Side-chain replacements in an antibody Fv directed at Drosophila dynein light chain roadblock

The target, dynein light chain roadblock from Drosophila, has the sequence: MSKIYLKAMEDVVQRNTDNTNRITEQAQGFVVSENAGDSLLHTSFDLTTAQSIVKHLHASFLKLAQSCVRDLDTDDKLCFLRVKTRKHEFLVSPEEAFTVTVVL

The starting Fv, with its heavy and light variable domains, is: VH: QVQLVQSGAEVKKPGSSVKVSCKASGGTFSDYGFSWVRQAPGQGLEYLGYIEAKDGTTNYNEKFKGRVTITADKSTSTAYMELSSLRSEDTAVYYCARGGFAFGEDRYHTFVWGQGTMVTVSS VL: DVVMTQSPLSLPVTLGQPASISCRSSQSILPVFLRLNINWFQQRPGQSPRRLIYKGSNRDSGVPDRFSGSGSGTDFTLKISRVEAEDVGVYYCMQALNQVWTFGQGTKLEIK

The site combines helical residues of the target, including Met9, Val13, Ile23 and Leu47 to Thr49, with strand residues such as Phe30, His42, Thr43 and Phe90 and the Ser44 to Asp46 loop. Initially, CDR-H2 meets target Leu47 and Thr48, CDR-H3 lies against Phe45 and Phe90, CDR-L1 covers the surface around Phe30, and CDR-L3 follows His42 to Asp46. Antibody residues are marked heavy or light and numbered sequentially along each chain. The structures and the direction of every change in binding come from computation, and no measurement confirms them.

1. Heavy Phe101Ala + Ala102Arg leaves predicted binding about the same, so the starting Fv remains the running best. In CDR-H3, heavy Ala101 still touches target Phe45 and adds a backbone hydrogen bond to Asp46, while heavy Arg102, like the alanine before it, only grazes the target. The ring at heavy 101 appears dispensable in this setting.

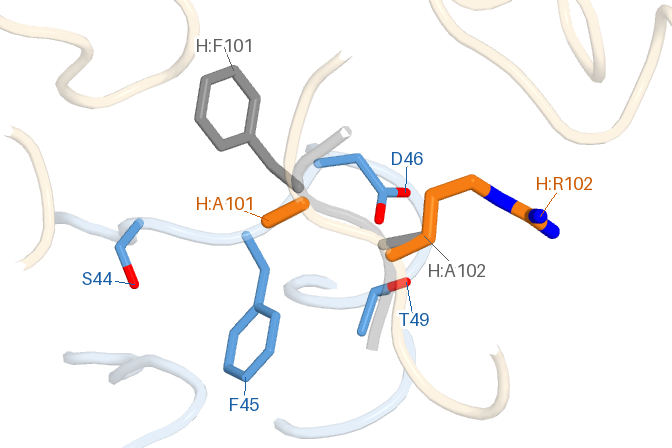
Heavy Phe101Ala + Ala102Arg beside target Ser44, Phe45, Asp46 and Thr49, with old side chains gray, new ones orange and target residues blue. Throughout, dashed lines are the polar contacts of just the one model drawn; the discussion ignores those that don't recur across predictions.

2. Light Asn98Ile is expected to reduce affinity and is not kept. The CDR-L3 asparagine hydrogen-bonds to target His42 and, through both side chain and backbone, to the main chain of Thr43. Isoleucine has no polar side-chain group to offer this strand, a plausible cause, although the variant cannot be placed reliably on the target.

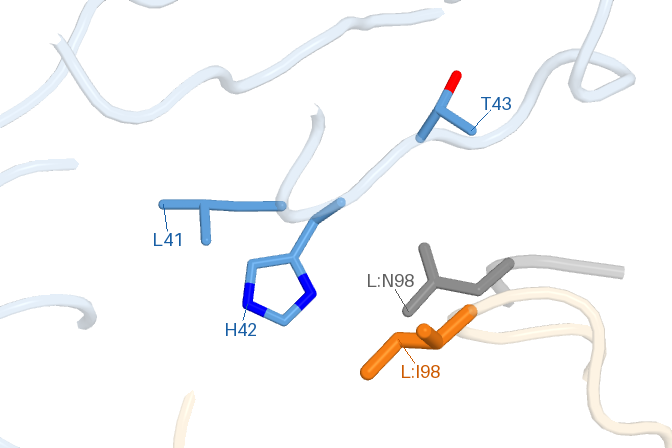
Light Asn98Ile, overlaid on the earlier pose, near target Leu41, His42 and Thr43.

3. Heavy Asp31Tyr + heavy Phe101Arg + light Asn37Gly makes no clear difference to predicted affinity, and the running best stands. Heavy Arg101 forms a salt bridge with target Asp46, and the backbone of heavy Tyr31 bonds to Thr48. However, light Gly37 gives up target Ser44, and heavy Phe103 loses target Phe45 and Val103. The gains and losses may cancel.

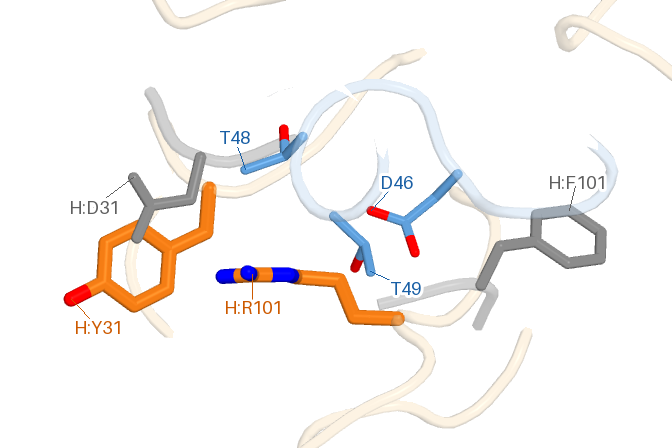
Heavy Phe101Arg + Asp31Tyr near target Asp46, Thr48 and Thr49, with the old binder overlaid on the new pose.

4. Heavy Glu52Asp + heavy Phe103Arg + light Asn37Gln is a poorer predicted binder and is dropped. No dependable model of the complex emerges, so only the old contacts offer guidance. Heavy Phe103 sits among target Phe45, Thr49, His88, Phe90 and Val103, a largely hydrophobic pocket where burying arginine is probably costly. Shortening heavy Glu52 could also break its hydrogen bond to target Thr48, and the replacements cannot be separated.

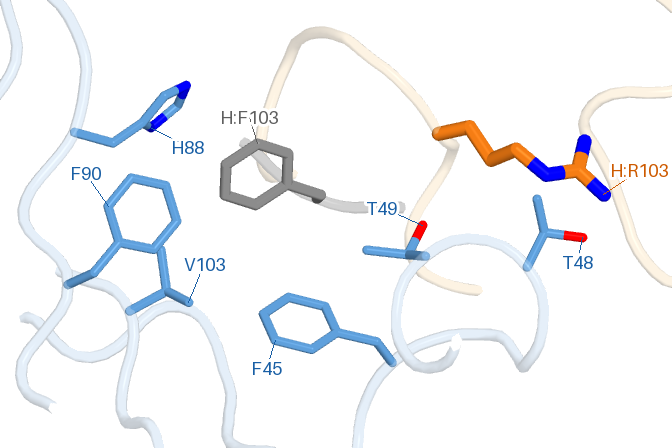
Heavy Phe103Arg, overlaid on the earlier pose, among target Phe45, Thr49, His88, Phe90 and Val103.

5. Light Asn98Gln is predicted to bind more weakly, leaving the starting Fv in place. Glutamine retains the amide but carries it one methylene farther out. The bound geometry is again uncertain, yet the result suggests that the bonds to target His42 and Thr43 depend on reach as well as polarity.

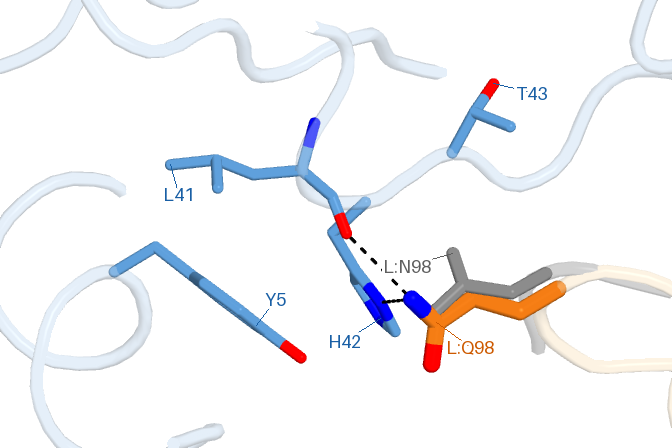
Light Asn98Gln with target Tyr5, Leu41, His42 and Thr43.

6. Heavy Phe103Leu + Arg107Tyr is expected to enhance affinity and becomes the running best. Heavy Leu103 keeps the contacts with target Phe45, Thr49, Phe90 and Val103, though not His88, and light Phe33 gains target Ile23. Heavy 107 has no persistent target contact before or after. Leucine may fit the pocket more comfortably, or removing the arginine's charge may help the loop indirectly; neither can be credited alone.

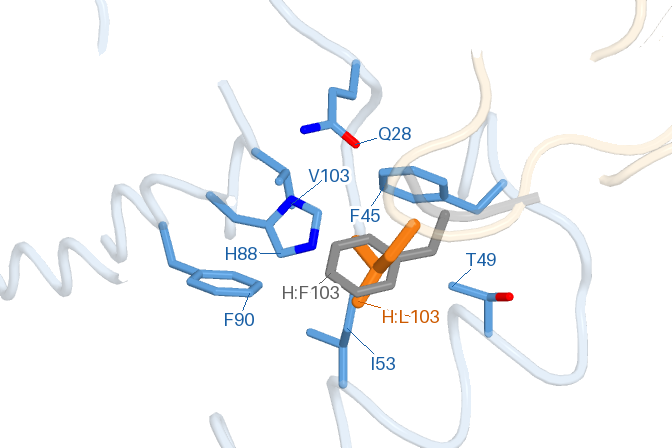
Heavy Phe103Leu among target Phe45, Thr49, His88, Phe90 and Val103.

7. Light Asn37Leu brings a predicted gain and is carried forward. The CDR-L1 asparagine rests against target Ser44, whereas leucine reaches Phe30 as well. Nearby, light Leu97 gains contact with target His42 as light Asn98 loses its hydrogen bond to that residue. Placing a nonpolar side chain beside an aromatic ring probably improves burial enough to outweigh this loss and a new approach of heavy Glu52 to the like-charged target Asp46.

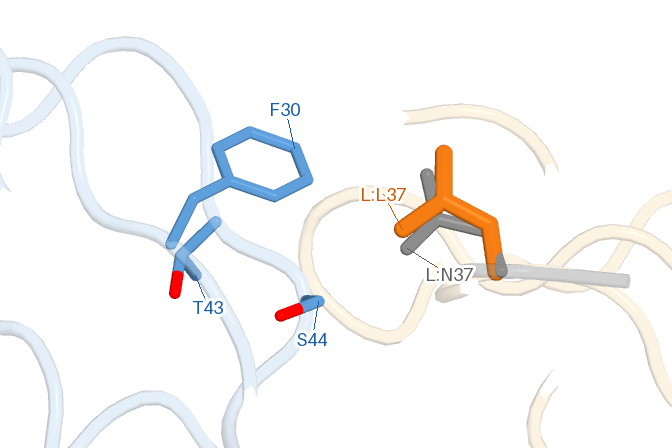
Light Asn37Leu beside target Phe30, Thr43 and Ser44.

8. Light Ala96Asp gives a predicted loss and is discarded. The CDR-L3 alanine lies at the fringe of target Thr43 and Ser44, and aspartate finds no lasting partner there. Light Leu97 also leaves target His42, and light Gln99 loses its bond to the Phe45 backbone. An unpaired charge may be unsettling the loop.

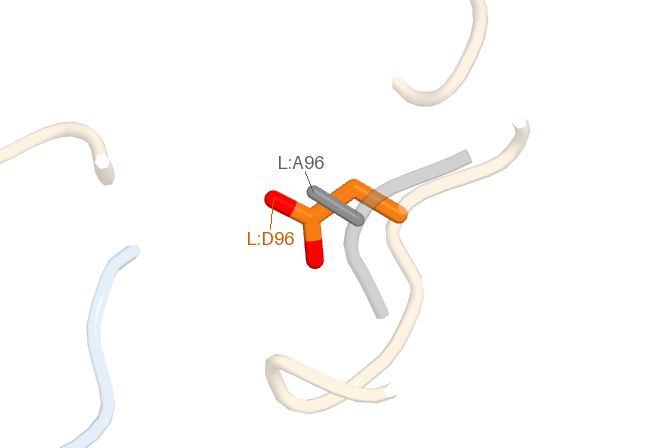
Light Ala96Asp, with no target residue close enough to be drawn.

9. Heavy Phe111Met + light Ala96Asp is predicted to bind more weakly than the running best, which is retained. Neither new side chain engages the target steadily, and light Lys55 loses contact with target Gln28. The aspartate could account for the result, as in design 8; methionine does not rescue it, and its own effect is unresolved.

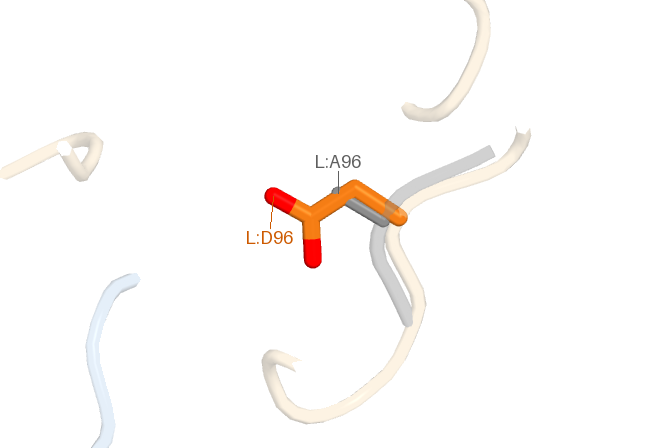
Light Ala96Asp, without any target residue in drawing range.

10. Heavy Phe101Leu + light Gln99Arg is expected to reduce affinity and is not adopted. Heavy Leu101 preserves the contact with target Phe45 and the backbone bond to Asp46. Light Arg99 exchanges a hydrogen bond to the target Phe45 backbone for a salt bridge with Asp46 and contact with Leu47, while light Lys55 and Leu97 lose packing. The ion pair may not repay those losses, although the leucine could share responsibility.

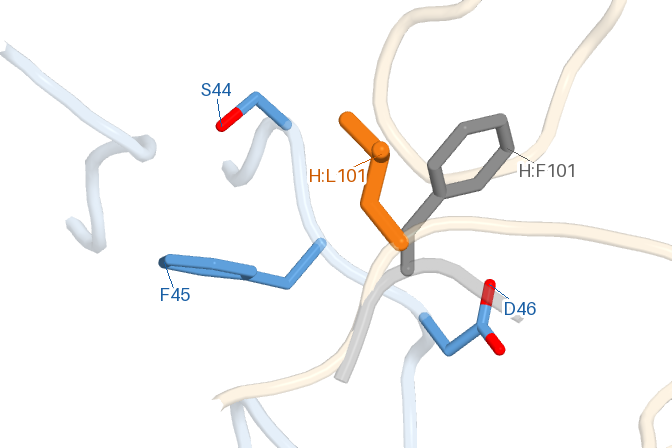
Heavy Phe101Leu beside target Ser44, Phe45 and Asp46.

11. Heavy Glu52Arg + light Arg35Ala + light Asn98Ser yields a poorer predicted binder, and the running best is unchanged. Heavy Arg52 removes the like-charge pairing with target Asp46 and bonds to Gln51. Against this, light Ala35 loses the bond to the target Thr24 backbone, and light Ser98 holds Thr43 but releases Leu41 and His42. The light-chain losses plausibly outweigh any electrostatic relief.

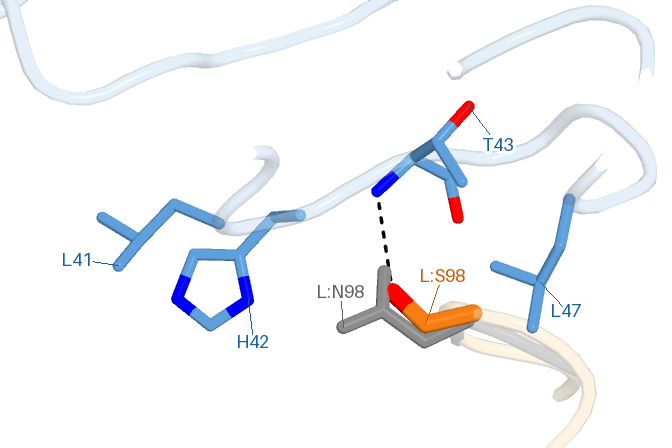
Light Asn98Ser with target Leu41, His42, Thr43 and Leu47.

12. For heavy Asn59Tyr + light Leu36Tyr + light Gln99Asn the outcome is a predicted loss, and none is retained. Light Tyr36 bonds to the backbone of target Ile23 and Thr24 and keeps Ala27, but no longer covers Gly29. Light Asn99, apparently too short, loses the bond to target Phe45 and the contact with Asp46. Heavy Tyr59 makes no stable contact. The new hydrogen bonds seem insufficient compensation.

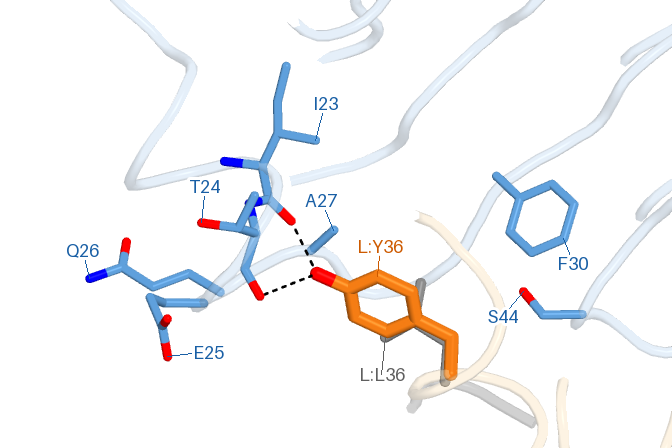
Light Leu36Tyr near target Ile23, Thr24, Ala27 and Phe30.

13. Heavy Asp55Ser + Phe101Leu is predicted to bind about as well as the running best and does not displace it. Heavy Asp55 in CDR-H2 only skims target Thr48, so serine has little to lose. Heavy Leu101 here loses target Phe45 and the backbone bond to Asp46 without evident cost, again suggesting a tolerant position.

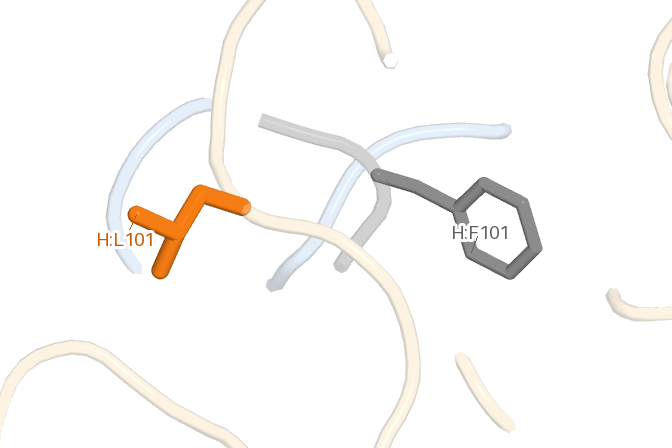
Heavy Phe101Leu, with the old binder overlaid on the new pose and no target residue near enough to draw.

14. Light Leu37Phe is expected to reduce affinity sharply, so leucine stays. Phenylalanine touches the same target residues, Phe30 and Ser44, while light Leu97 loses target His42 and light Phe33 gains Val13 and Ile23. These contacts do not explain so large an effect. One possibility is that the rigid ring crowds a space that accommodates leucine.

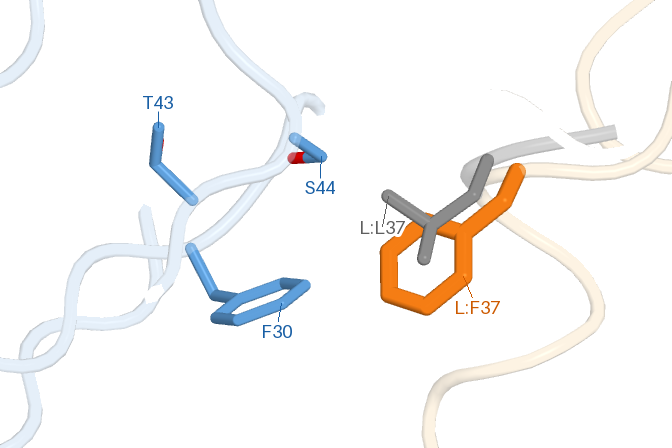
Light Leu37Phe beside target Phe30, Thr43 and Ser44.

15. Heavy Leu103Phe + light Arg35Asn + light Ala96Pro is a poorer predicted binder and is set aside. Heavy Phe103 extends its contacts to target Gln28, Ile53 and His88, but light Asn35 loses the bond to the Thr24 backbone. Light Pro96 stays off the target and may distort CDR-L3. Any of these could contribute, and broader contact at one position evidently does not ensure a predicted gain.

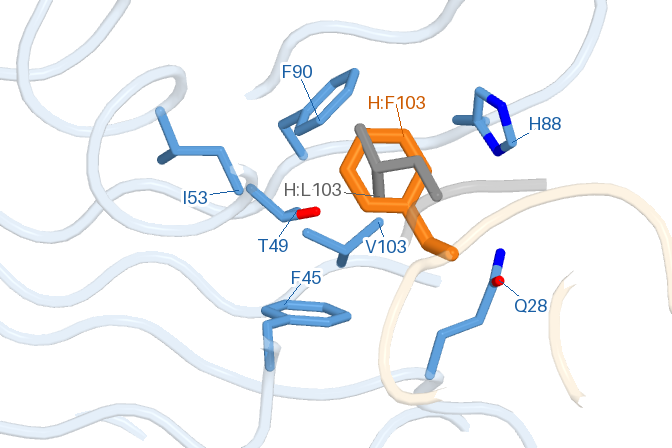
Heavy Leu103Phe among target Gln28, Phe45, Ile53, His88 and Phe90.

16. Heavy Thr57Leu + Phe101Leu + Ala102Gly is predicted to bind more tightly and becomes the running best. Heavy Leu57 settles against target Leu47, which threonine scarcely reaches. The backbone of heavy Gly102 bonds to target Asp46 and Thr49, and heavy Leu101 shifts from Phe45 to Asp46. Heavy Glu52 gains a bond to the target Thr48 backbone, while heavy Leu103 loses Val103. Added hydrophobic contact and glycine's freedom to approach closely are reasonable explanations, though neither is isolated.

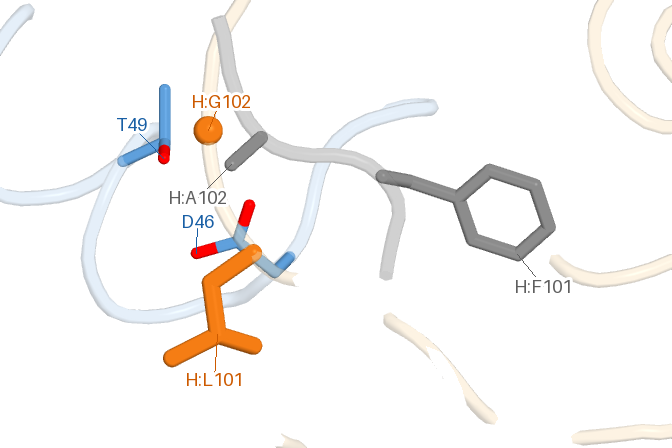
Heavy Phe101Leu + Ala102Gly near target Asp46 and Thr49, with the old binder overlaid on the new pose.

Design 16 is the best overall, combining heavy Thr57Leu + Phe101Leu + Ala102Gly + Phe103Leu + Arg107Tyr with light Asn37Leu. It is a far better predicted binder than the starting Fv, with an interface modelled at moderate confidence.

Its sequence is: VH: QVQLVQSGAEVKKPGSSVKVSCKASGGTFSDYGFSWVRQAPGQGLEYLGYIEAKDGLTNYNEKFKGRVTITADKSTSTAYMELSSLRSEDTAVYYCARGGLGLGEDYYHTFVWGQGTMVTVSS VL: DVVMTQSPLSLPVTLGQPASISCRSSQSILPVFLRLLINWFQQRPGQSPRRLIYKGSNRDSGVPDRFSGSGSGTDFTLKISRVEAEDVGVYYCMQALNQVWTFGQGTKLEIK

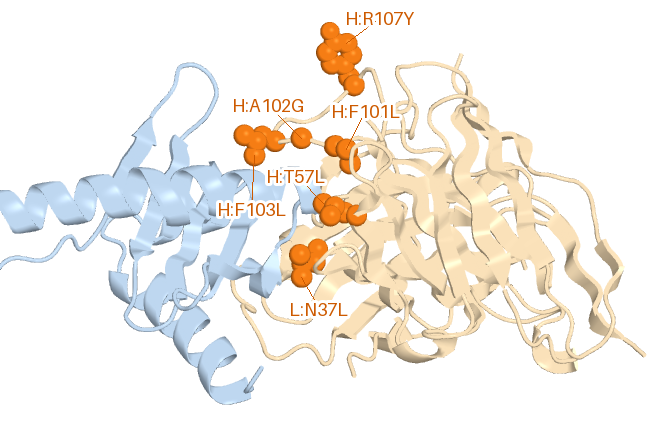
The final complex, with the target pale blue, the binder pale orange and side chains that differ from the start as orange spheres.

On this target, the predictions favor medium-sized aliphatic side chains against the hydrophobic surfaces. The clearest case is leucine at light 37, beside target Phe30. Leucine at heavy 103, in the pocket lined by target Phe45 and Phe90, and at heavy 57, against target Leu47, is supported only in combination, as is glycine at heavy 102. Light Leu30, Phe33 and Leu36 and heavy Tyr50 supply further packing, while heavy 101 appears to accept varied side chains.

The predictions also favor keeping the polar residues that bond to the target's backbone: asparagine at light 98 for target Leu41 and Thr43 and, less certainly, glutamine at light 99 for Phe45 and arginine at light 35 for Thr24. They argue against phenylalanine at light 37, aspartate at light 96, isoleucine or glutamine at light 98, and probably a charge at heavy 103. Designs that add a salt bridge to target Asp46 show no predicted gain, so close fit and preserved backbone hydrogen bonds appear the better priorities.